Scientist: The target is a YCII-related domain-containing protein from Pseudocercospora: MSESNTWLVQVTANPEKYDVIRTHGKAHLEYNKSLVDSGILILGGPTLVRQPDPNAGKGLEVAGYFAVLRVETEHQARKAISENPFSQHGLWDYESAFVAPFRCTMSSGGN
The starting nanobody, numbered sequentially along its chain, is: QVQLQESGGGLVQAGGSLRLSCAASRSLNIFLAMNWYRQPPGMQRELVATIYPGGTTKYADSVKGRFTISRDRARNTVYLQMNSLKPEDTGVYYCNAFRADFDSGDFEDYWGQGTQVTVSS

The two are predicted to dock like this:
């Protein structure tokens, strides 16, 4: 395969649905790991309400999610976020997701 | 390792007020939702109020307009201001905090030991 299409995806969290993290957090991580293992999810993680205090311990104040996806079409990118357990249970507002074609031209953690 | 300690409960006449406090042993910035629950005598624990990371709040219908949840991040404390108290507000009030660590996959609830609120008629 030559170069594959990549897509930038950003969703926001519905604040009234944060209980979904409690009940579906492990399923969310497993879903994203399956996308990493299949080569679809290149980079992803929660966006935050504020930067964590390095002295306060672990825990994140989640505001949403950001991902870079390797899929052929925009529909496939939107499908990938919509099938996330947090989307299926109403935490991610996937219908209002920002989705744009993307190309990474610089990276500091790369090969 | 996270500890929550409630205080401020007691006996109060109907129509009175109390303010409950929940002191956390860690920064409140590691928690997503912070909650107050109550357990009336002989009943199951029920959610009373929630404060979310961005400051949005939500209340059970039975307490709307009478109770206010708030948070002081500098003091690592969550409060429940309870006004116009009724006998049906009697119960043990529990502080709850939820932490999500997406790096380790640890999603943990922390509970205080509870503080008794008794509203006499």
């Amino acid at each position: 395969m030559s170069e594959s299409n990549t897509w930038l995806v950003q969703v926001t969290a519905n604040p009234e649905k944060y209980d979904v993290i409690r009940t579906h957090g492990k399923a969310h991580l497993e879903y994203n790991k399956s996308l990493v293992d299949s080569g679809i999810l290149i980079l992803g993680g929660p966006t935050l309400v504020r930067q964590p205090d390095p002295n306060a311990g672990k825990g994140l104040e989640v505001a949403g999610y950001f991902a870079v996806l390797r899929v052929e079409t925009e529909h496939q990118a939107r499908k990938a976020i919509s099938e996330n357990p947090f989307s299926q249970h109403g935490l991610w507002d996937y219908e209002s997701a920002f989705v744009a074609p993307f190309r990474c031209t610089m990276s500091s953690g790369g090969n | 390792q996270v500890q929550l300690q409630e205080s401020g409960g007691g006996l109060v006449q109907a129509g009175g007020s109390l303010r409950l406090s929940c002191a956390a042993s860690r920064s409140l910035n590691i928690f997503l939702a912070m909650n107050w629950y109550r357990q009336p005598p002989g009943m199951q624990r029920e959610l009373v109020a929630t404060i979310y990371p961005g400051g949005t709040t939500k209340y059970a219908d039975s307490v709307k307009g009478r109770f206010t949840i708030s948070r002081d991040r500098a003091r690592n404390t969550v409060y429940l201001q309870m006004n116009s108290l009724k006998p049906e507000d009697t119960g043990v009030y529990y502080c709850n905090a939820f932490r999500a660590d997406f790096d380790s996959g640890d999603f943990e609830d922390y509970w205080g030991q509870g503080t008794q609120v008794t509203v006499s008629s």
All structures and outcomes here are computed, not measured.

Is Y52Q+F102S+F107W predicted to bind better, worse or the same as this baseline?

Colleague: Far worse, with no reliable placement. Binder Y52 lay against target P15 and Y18, F107 against target helix residues, and F102 among target I21, H28, L29, V62 and F86. Serine probably cannot fill that largely hydrophobic pocket, though no substitution is isolated.

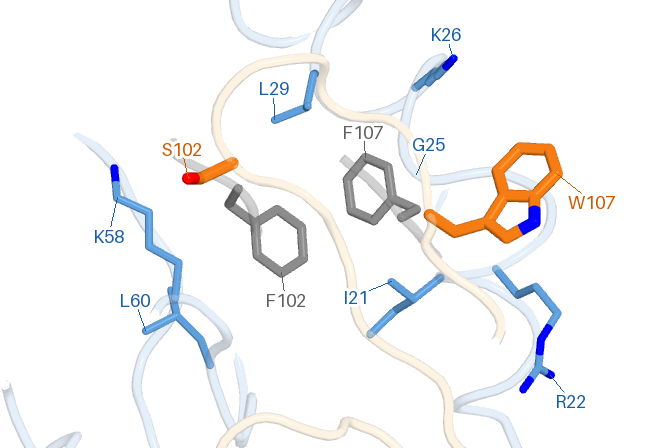
F102S and F107W overlaid on the earlier pose near target I21, L29 and L60, with old side chains gray, new ones orange and target residues blue. Only one of the repeated predictions is pictured each time, with dashes for its possible hydrogen bonds; the text follows the consensus of the predictions, so the two can differ.

Scientist: Is P53A+F98E predicted to bind worse?

Colleague: Yes, far worse, and its position is uncertain. Binder P53 in CDR2 touched target V49 and E61, and F98 in CDR3 covered target I21 and R22. Glutamate could pair with arginine but is a poor partner for isoleucine.

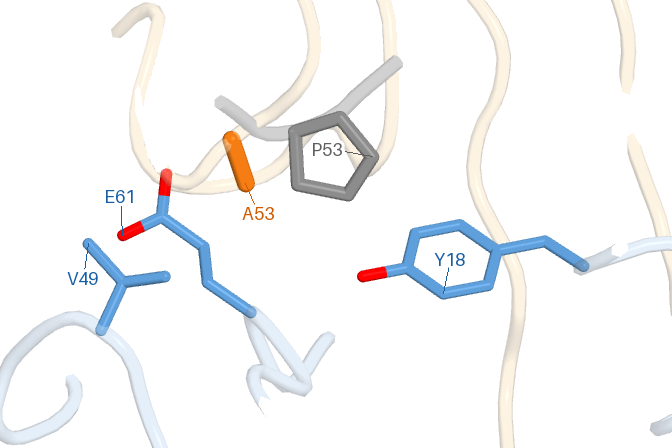
P53A beside target Y18, V49 and E61.

Scientist: Do the predictions find F31G+P53S+F98Y favourable or unfavourable?

Colleague: Strongly unfavourable, without a trustworthy pose. Binder F31 only grazed target E61, but glycine may loosen CDR1, while the other substitutions put hydroxyls near target V49 and I21.

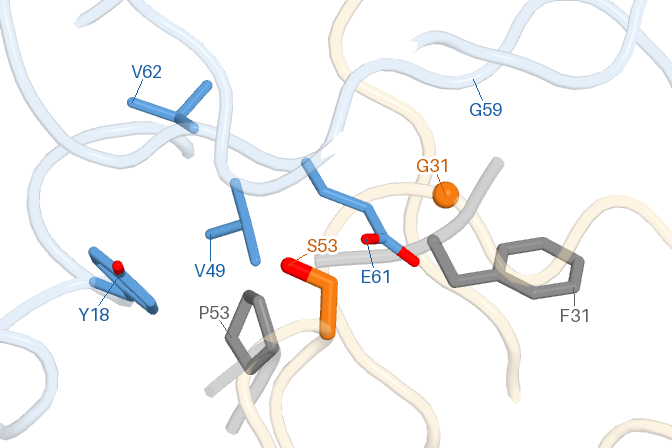
P53S and F31G near target V49, E61 and V62.

Scientist: Is Y52Q+R99Y+D101G harmful or helpful to the modelled complex?

Colleague: Harmful. Binder Q52 keeps target Y18 but loses P15. Binder Y99 lacks arginine's hydrogen bond to the target K58 backbone, and G101 gives up contact with that lysine.

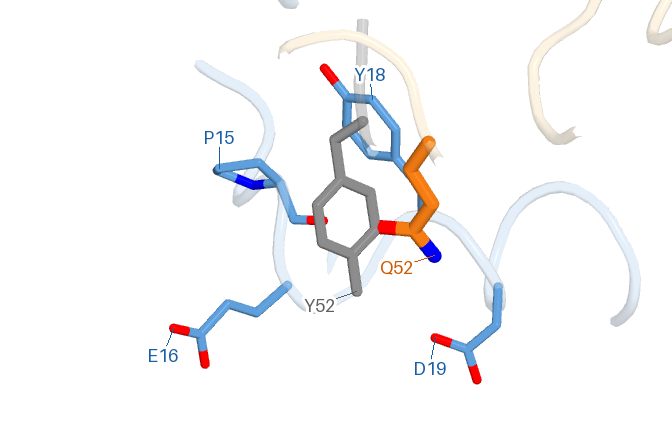
Y52Q beside target P15 and Y18.

Scientist: How does I30T+D101F compare in predicted binding?

Colleague: Better, so it becomes the baseline. In CDR1, isoleucine merely rested on the target loop, whereas threonine hydrogen-bonds to the backbone of target A56 and G59. Binder F101 spans target K58 and G59, plausibly because a ring lies well along lysine's hydrocarbon stem. Binder S27 and N29 also gain hydrogen bonds to target D53, although R99 loses its own to target K58.

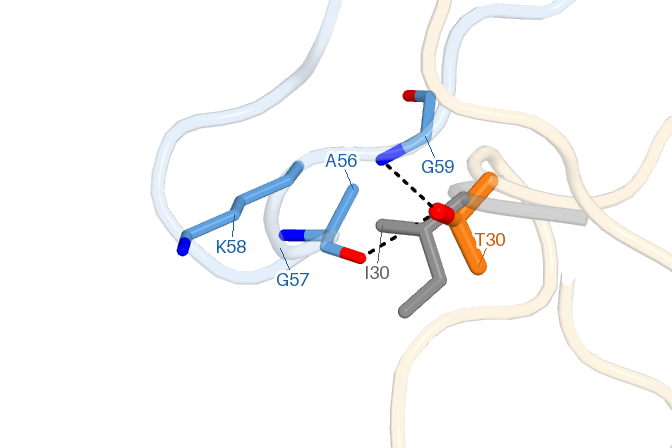
I30T beside target A56 and G59.

Scientist: Is Y52F+P53T+F98L expected to bind worse?

Colleague: Yes, much worse, with no dependable pose. Binder Y52, now against target P15, E16 and Y18, loses its hydroxyl, and F98 loses the ring covering target Y18, I21 and R22. Branched threonine may also sit awkwardly by target V49.

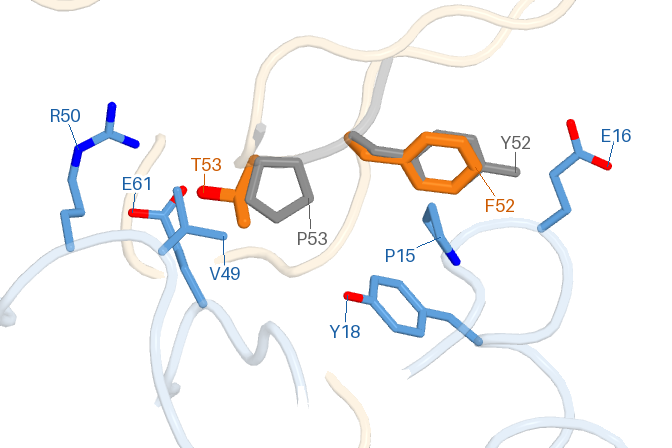
P53T and Y52F overlaid on the earlier pose near target Y18, V49 and E61.

Scientist: Is R26G+G54N favourable for predicted binding?

Colleague: Favourable, and both carry forward. Binder R26 only brushed target N55 to G57, glycine makes no lasting contact, and position 54 still just skims target V49. These contacts don't explain the gain, though elsewhere binder R99 bonds to the target A56 backbone and A100 meets target I21.

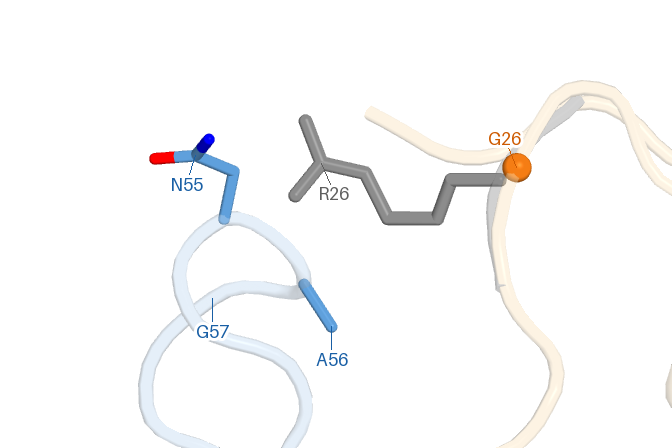
R26G near target N55, A56 and G57.

Scientist: Does T30Y+L32V+F107W harm or help the modelled complex?

Colleague: It harms it greatly. Binder Y30 loses threonine's hydrogen bond to target G59. Valine, shorter than leucine, keeps target Y18 but no longer reaches E61 or V62. Binder W107 simply retains contact with target R22.

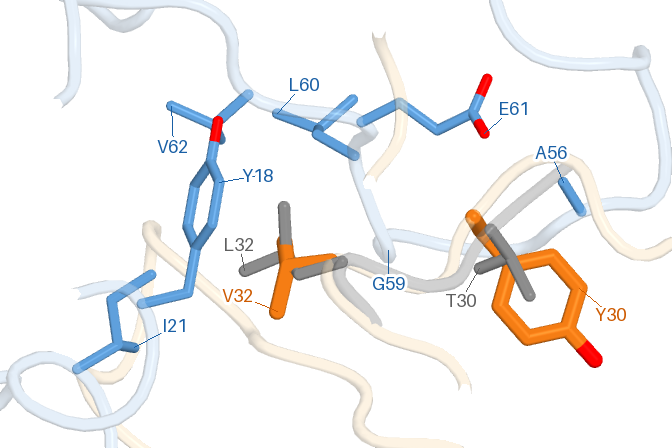
L32V and T30Y near target Y18, G59 and V62.

Scientist: Is F102Y+G105T+D106Y predicted to be better, worse or the same?

Colleague: Far worse, and it cannot be placed reliably. Binder F102 nestled among target I21, H28, P46, V62, F86 and W92, where a hydroxyl may be costly to bury. D106Y also removes a salt bridge to target K26, and G105T adds bulk beside that helix.

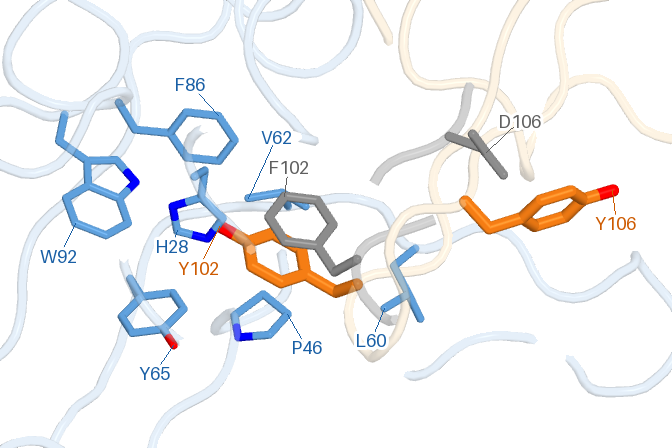
F102Y and D106Y with target H28, F86 and W92.

Scientist: Is G26R+R99Q worse in the predictions?

Colleague: No, they're comparable, and the baseline stays. Restored binder R26 hardly touches the target, while Q99 trades a hydrogen bond to target A56 for contact with G59. Neither position seems decisive, unless their effects cancel.

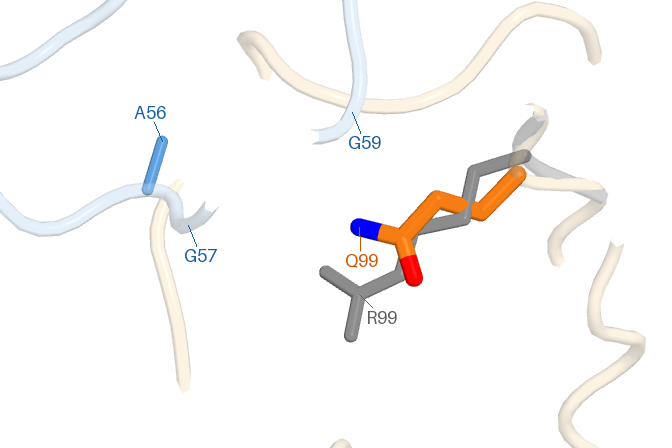
R99Q near target A56 and G59.

Scientist: Is binder K58R+G105N computed to be favourable or unfavourable?

Colleague: Very unfavourable. Both sites formerly touched lightly. Now binder R58 forms a salt bridge with target E16, and N105 bonds to the target K26 backbone. But binder T30 and R99 lose their hydrogen bonds and A100 leaves target I21, so the new contacts may displace more useful ones.

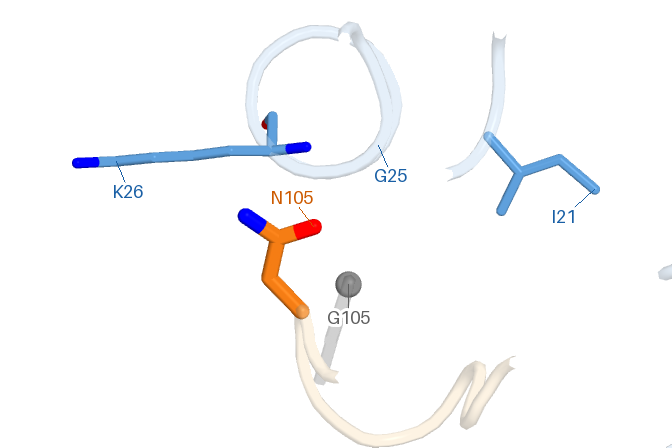
G105N beside target G25 and K26.

Scientist: Is S27R+L32I harmful or helpful to predicted binding?

Colleague: Harmful. Binder R27 touches target D53 but loses serine's hydrogen bond, despite the opposite charges. Binder I32 swaps target V62 for I21. Binder N29 shifts from target D53 to Q51 and P52, and T30 loses its backbone bond, suggesting CDR1 is unsettled.

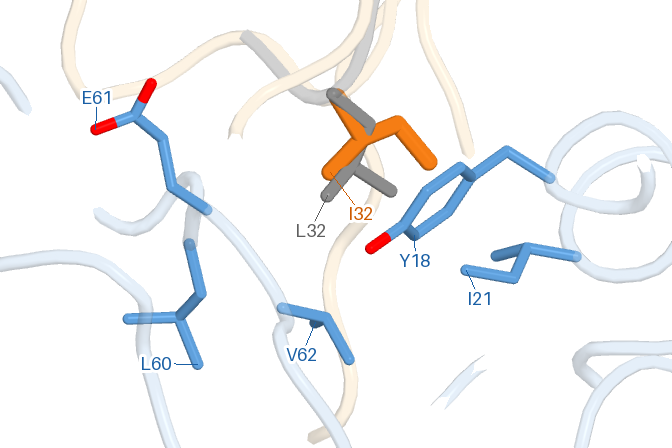
L32I among target I21, E61 and V62.

Scientist: Where does L32I+F98Y stand in predicted binding?

Colleague: Worse than the baseline. Binder I32 keeps leucine's partners and adds target I21, but Y98 loses target Y18, retaining only R22. Binder A100 leaves target I21 and F102 leaves target W92, so hydrophobic packing seems to suffer.

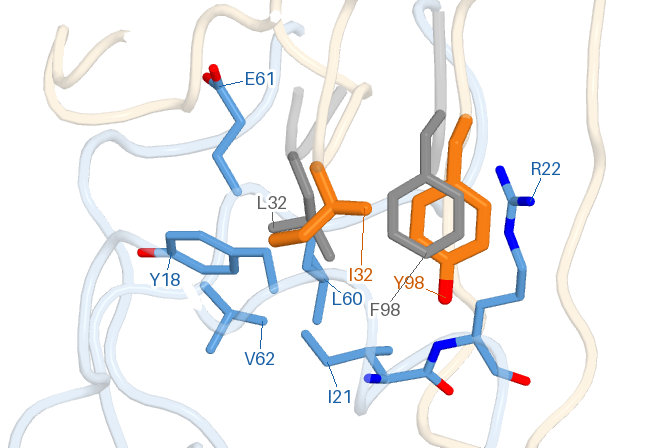
L32I and F98Y near target Y18, I21 and R22.

Scientist: Is P53A+T56S+R99Q expected to bind worse?

Colleague: No, it's better, and becomes the baseline. Binder A53 keeps target E61 but releases V49, S56 newly brushes target P15, and Q99 again trades target A56 for G59. Binder S104 gains a backbone hydrogen bond to target K26, while T30 loses its bond to target G59. The contacts leave the gain unexplained. Alanine's tolerance here does suggest F98E drove the earlier loss, albeit on another baseline.

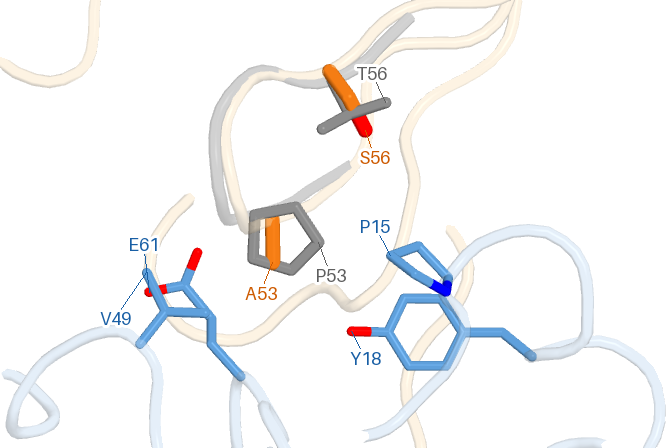
P53A and T56S near target P15, V49 and E61.

Scientist: Is Y52V+F98L+F102D favourable or unfavourable in the predictions?

Colleague: Strongly unfavourable. Of their rings' former partners, binder V52 keeps only target Y18, and L98 only target R22. Binder D102 abandons the pocket and just grazes target L60, probably because a charge is expensive to bury there.

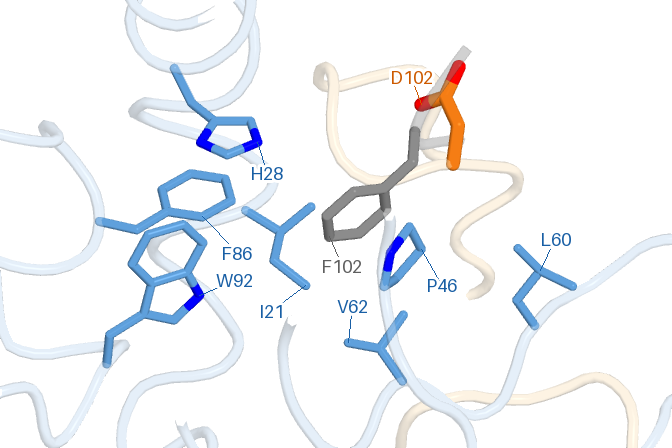
F102D near target L60, F86 and W92.

Scientist: Does L32P+F98R help or harm the modelled complex?

Colleague: It harms it severely, leaving no credible pose. Proline may distort CDR1 where leucine met target Y18, E61 and V62. Binder R98 would put a positive charge beside target R22 and I21.

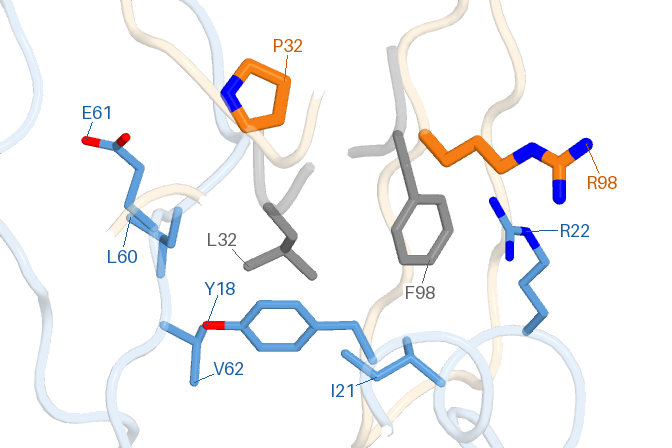
L32P and F98R overlaid on the earlier pose near target Y18, R22 and V62.

Scientist: Is L32R+F107H predicted to bind better, worse or the same?

Colleague: Far worse, with its placement unresolved. Although target E61 is nearby, binder R32 probably suits target Y18 and V62 poorly. Binder H107 also offers target R22 a smaller, more polar ring.

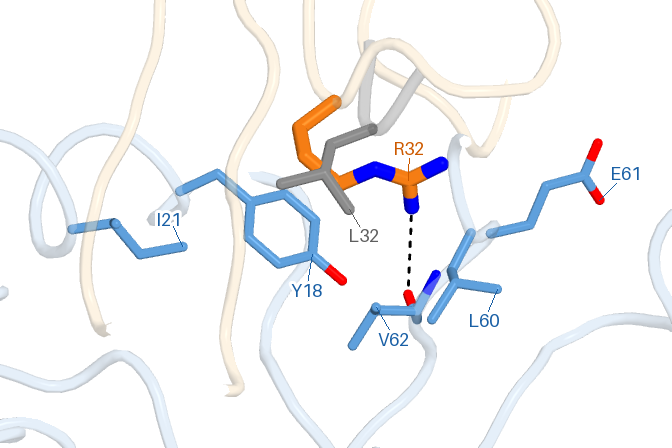
L32R near target Y18, E61 and V62.

Scientist: Is N29H+D109Y computed to bind worse?

Colleague: Yes, far worse. Binder H29 keeps target R50, but both it and S27 lose their hydrogen bonds to target D53. Binder Y109 gains one to target D19, which apparently cannot offset these losses and its missing salt bridge to target R22.

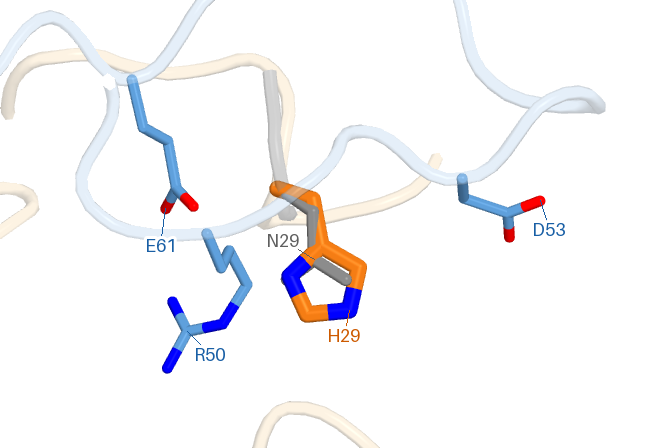
N29H beside target R50 and D53.

Scientist: Do the predictions favour A53S+N54L+F101D?

Colleague: No, it's strongly unfavourable. Binder S53 keeps target E61, and L54 presses more closely on target P15 and V49. But binder D101 loses target G59, D103 loses its salt bridge to target K58, and both CDR1 bonds to target D53 disappear. The grip on that loop appears to loosen.

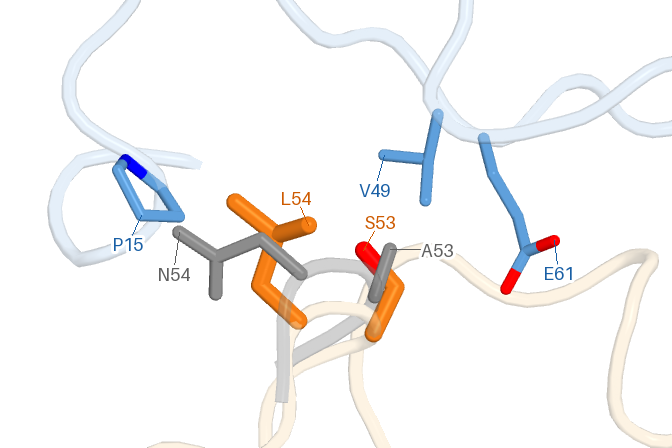
N54L and A53S near target P15, V49 and E61.

Scientist: Which candidate is best overall?

Colleague: The one carrying R26G+I30T+P53A+G54N+T56S+R99Q+D101F, predicted to bind far better than the start: QVQLQESGGGLVQAGGSLRLSCAASGSLNTFLAMNWYRQPPGMQRELVATIYANGSTKYADSVKGRFTISRDRARNTVYLQMNSLKPEDTGVYYCNAFQAFFDSGDFEDYWGQGTQVTVSS

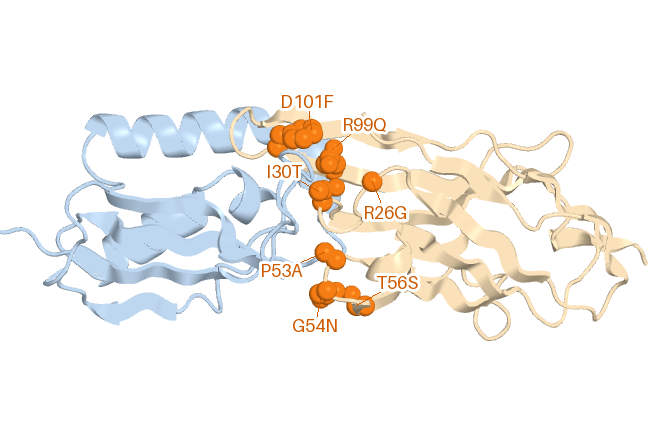
The final complex, target pale blue and binder pale orange, with changed side chains as orange spheres.

Scientist: What does this target want from a binder?

Colleague: The predictions favour a hydrophobic core: binder F102 in the pocket lined by target I21, F86 and W92, with F98, L32 and Y52 around target Y18. Along the target loop from D53 to G59, they favour small polar residues at binder 27, 29 and 30, and a ring at 101. Binder D103, D106 and D109 pair with target K58, K26 and R22, and framework R73 with target E61. Binder 26 and 99 seem more tolerant.

Since substitutions always came together, individual roles remain inferences. Still, the predictions argue against charging or reshaping the core, adding hydroxyls to its phenylalanines, or gaining peripheral contacts at the expense of the bonds to target D53.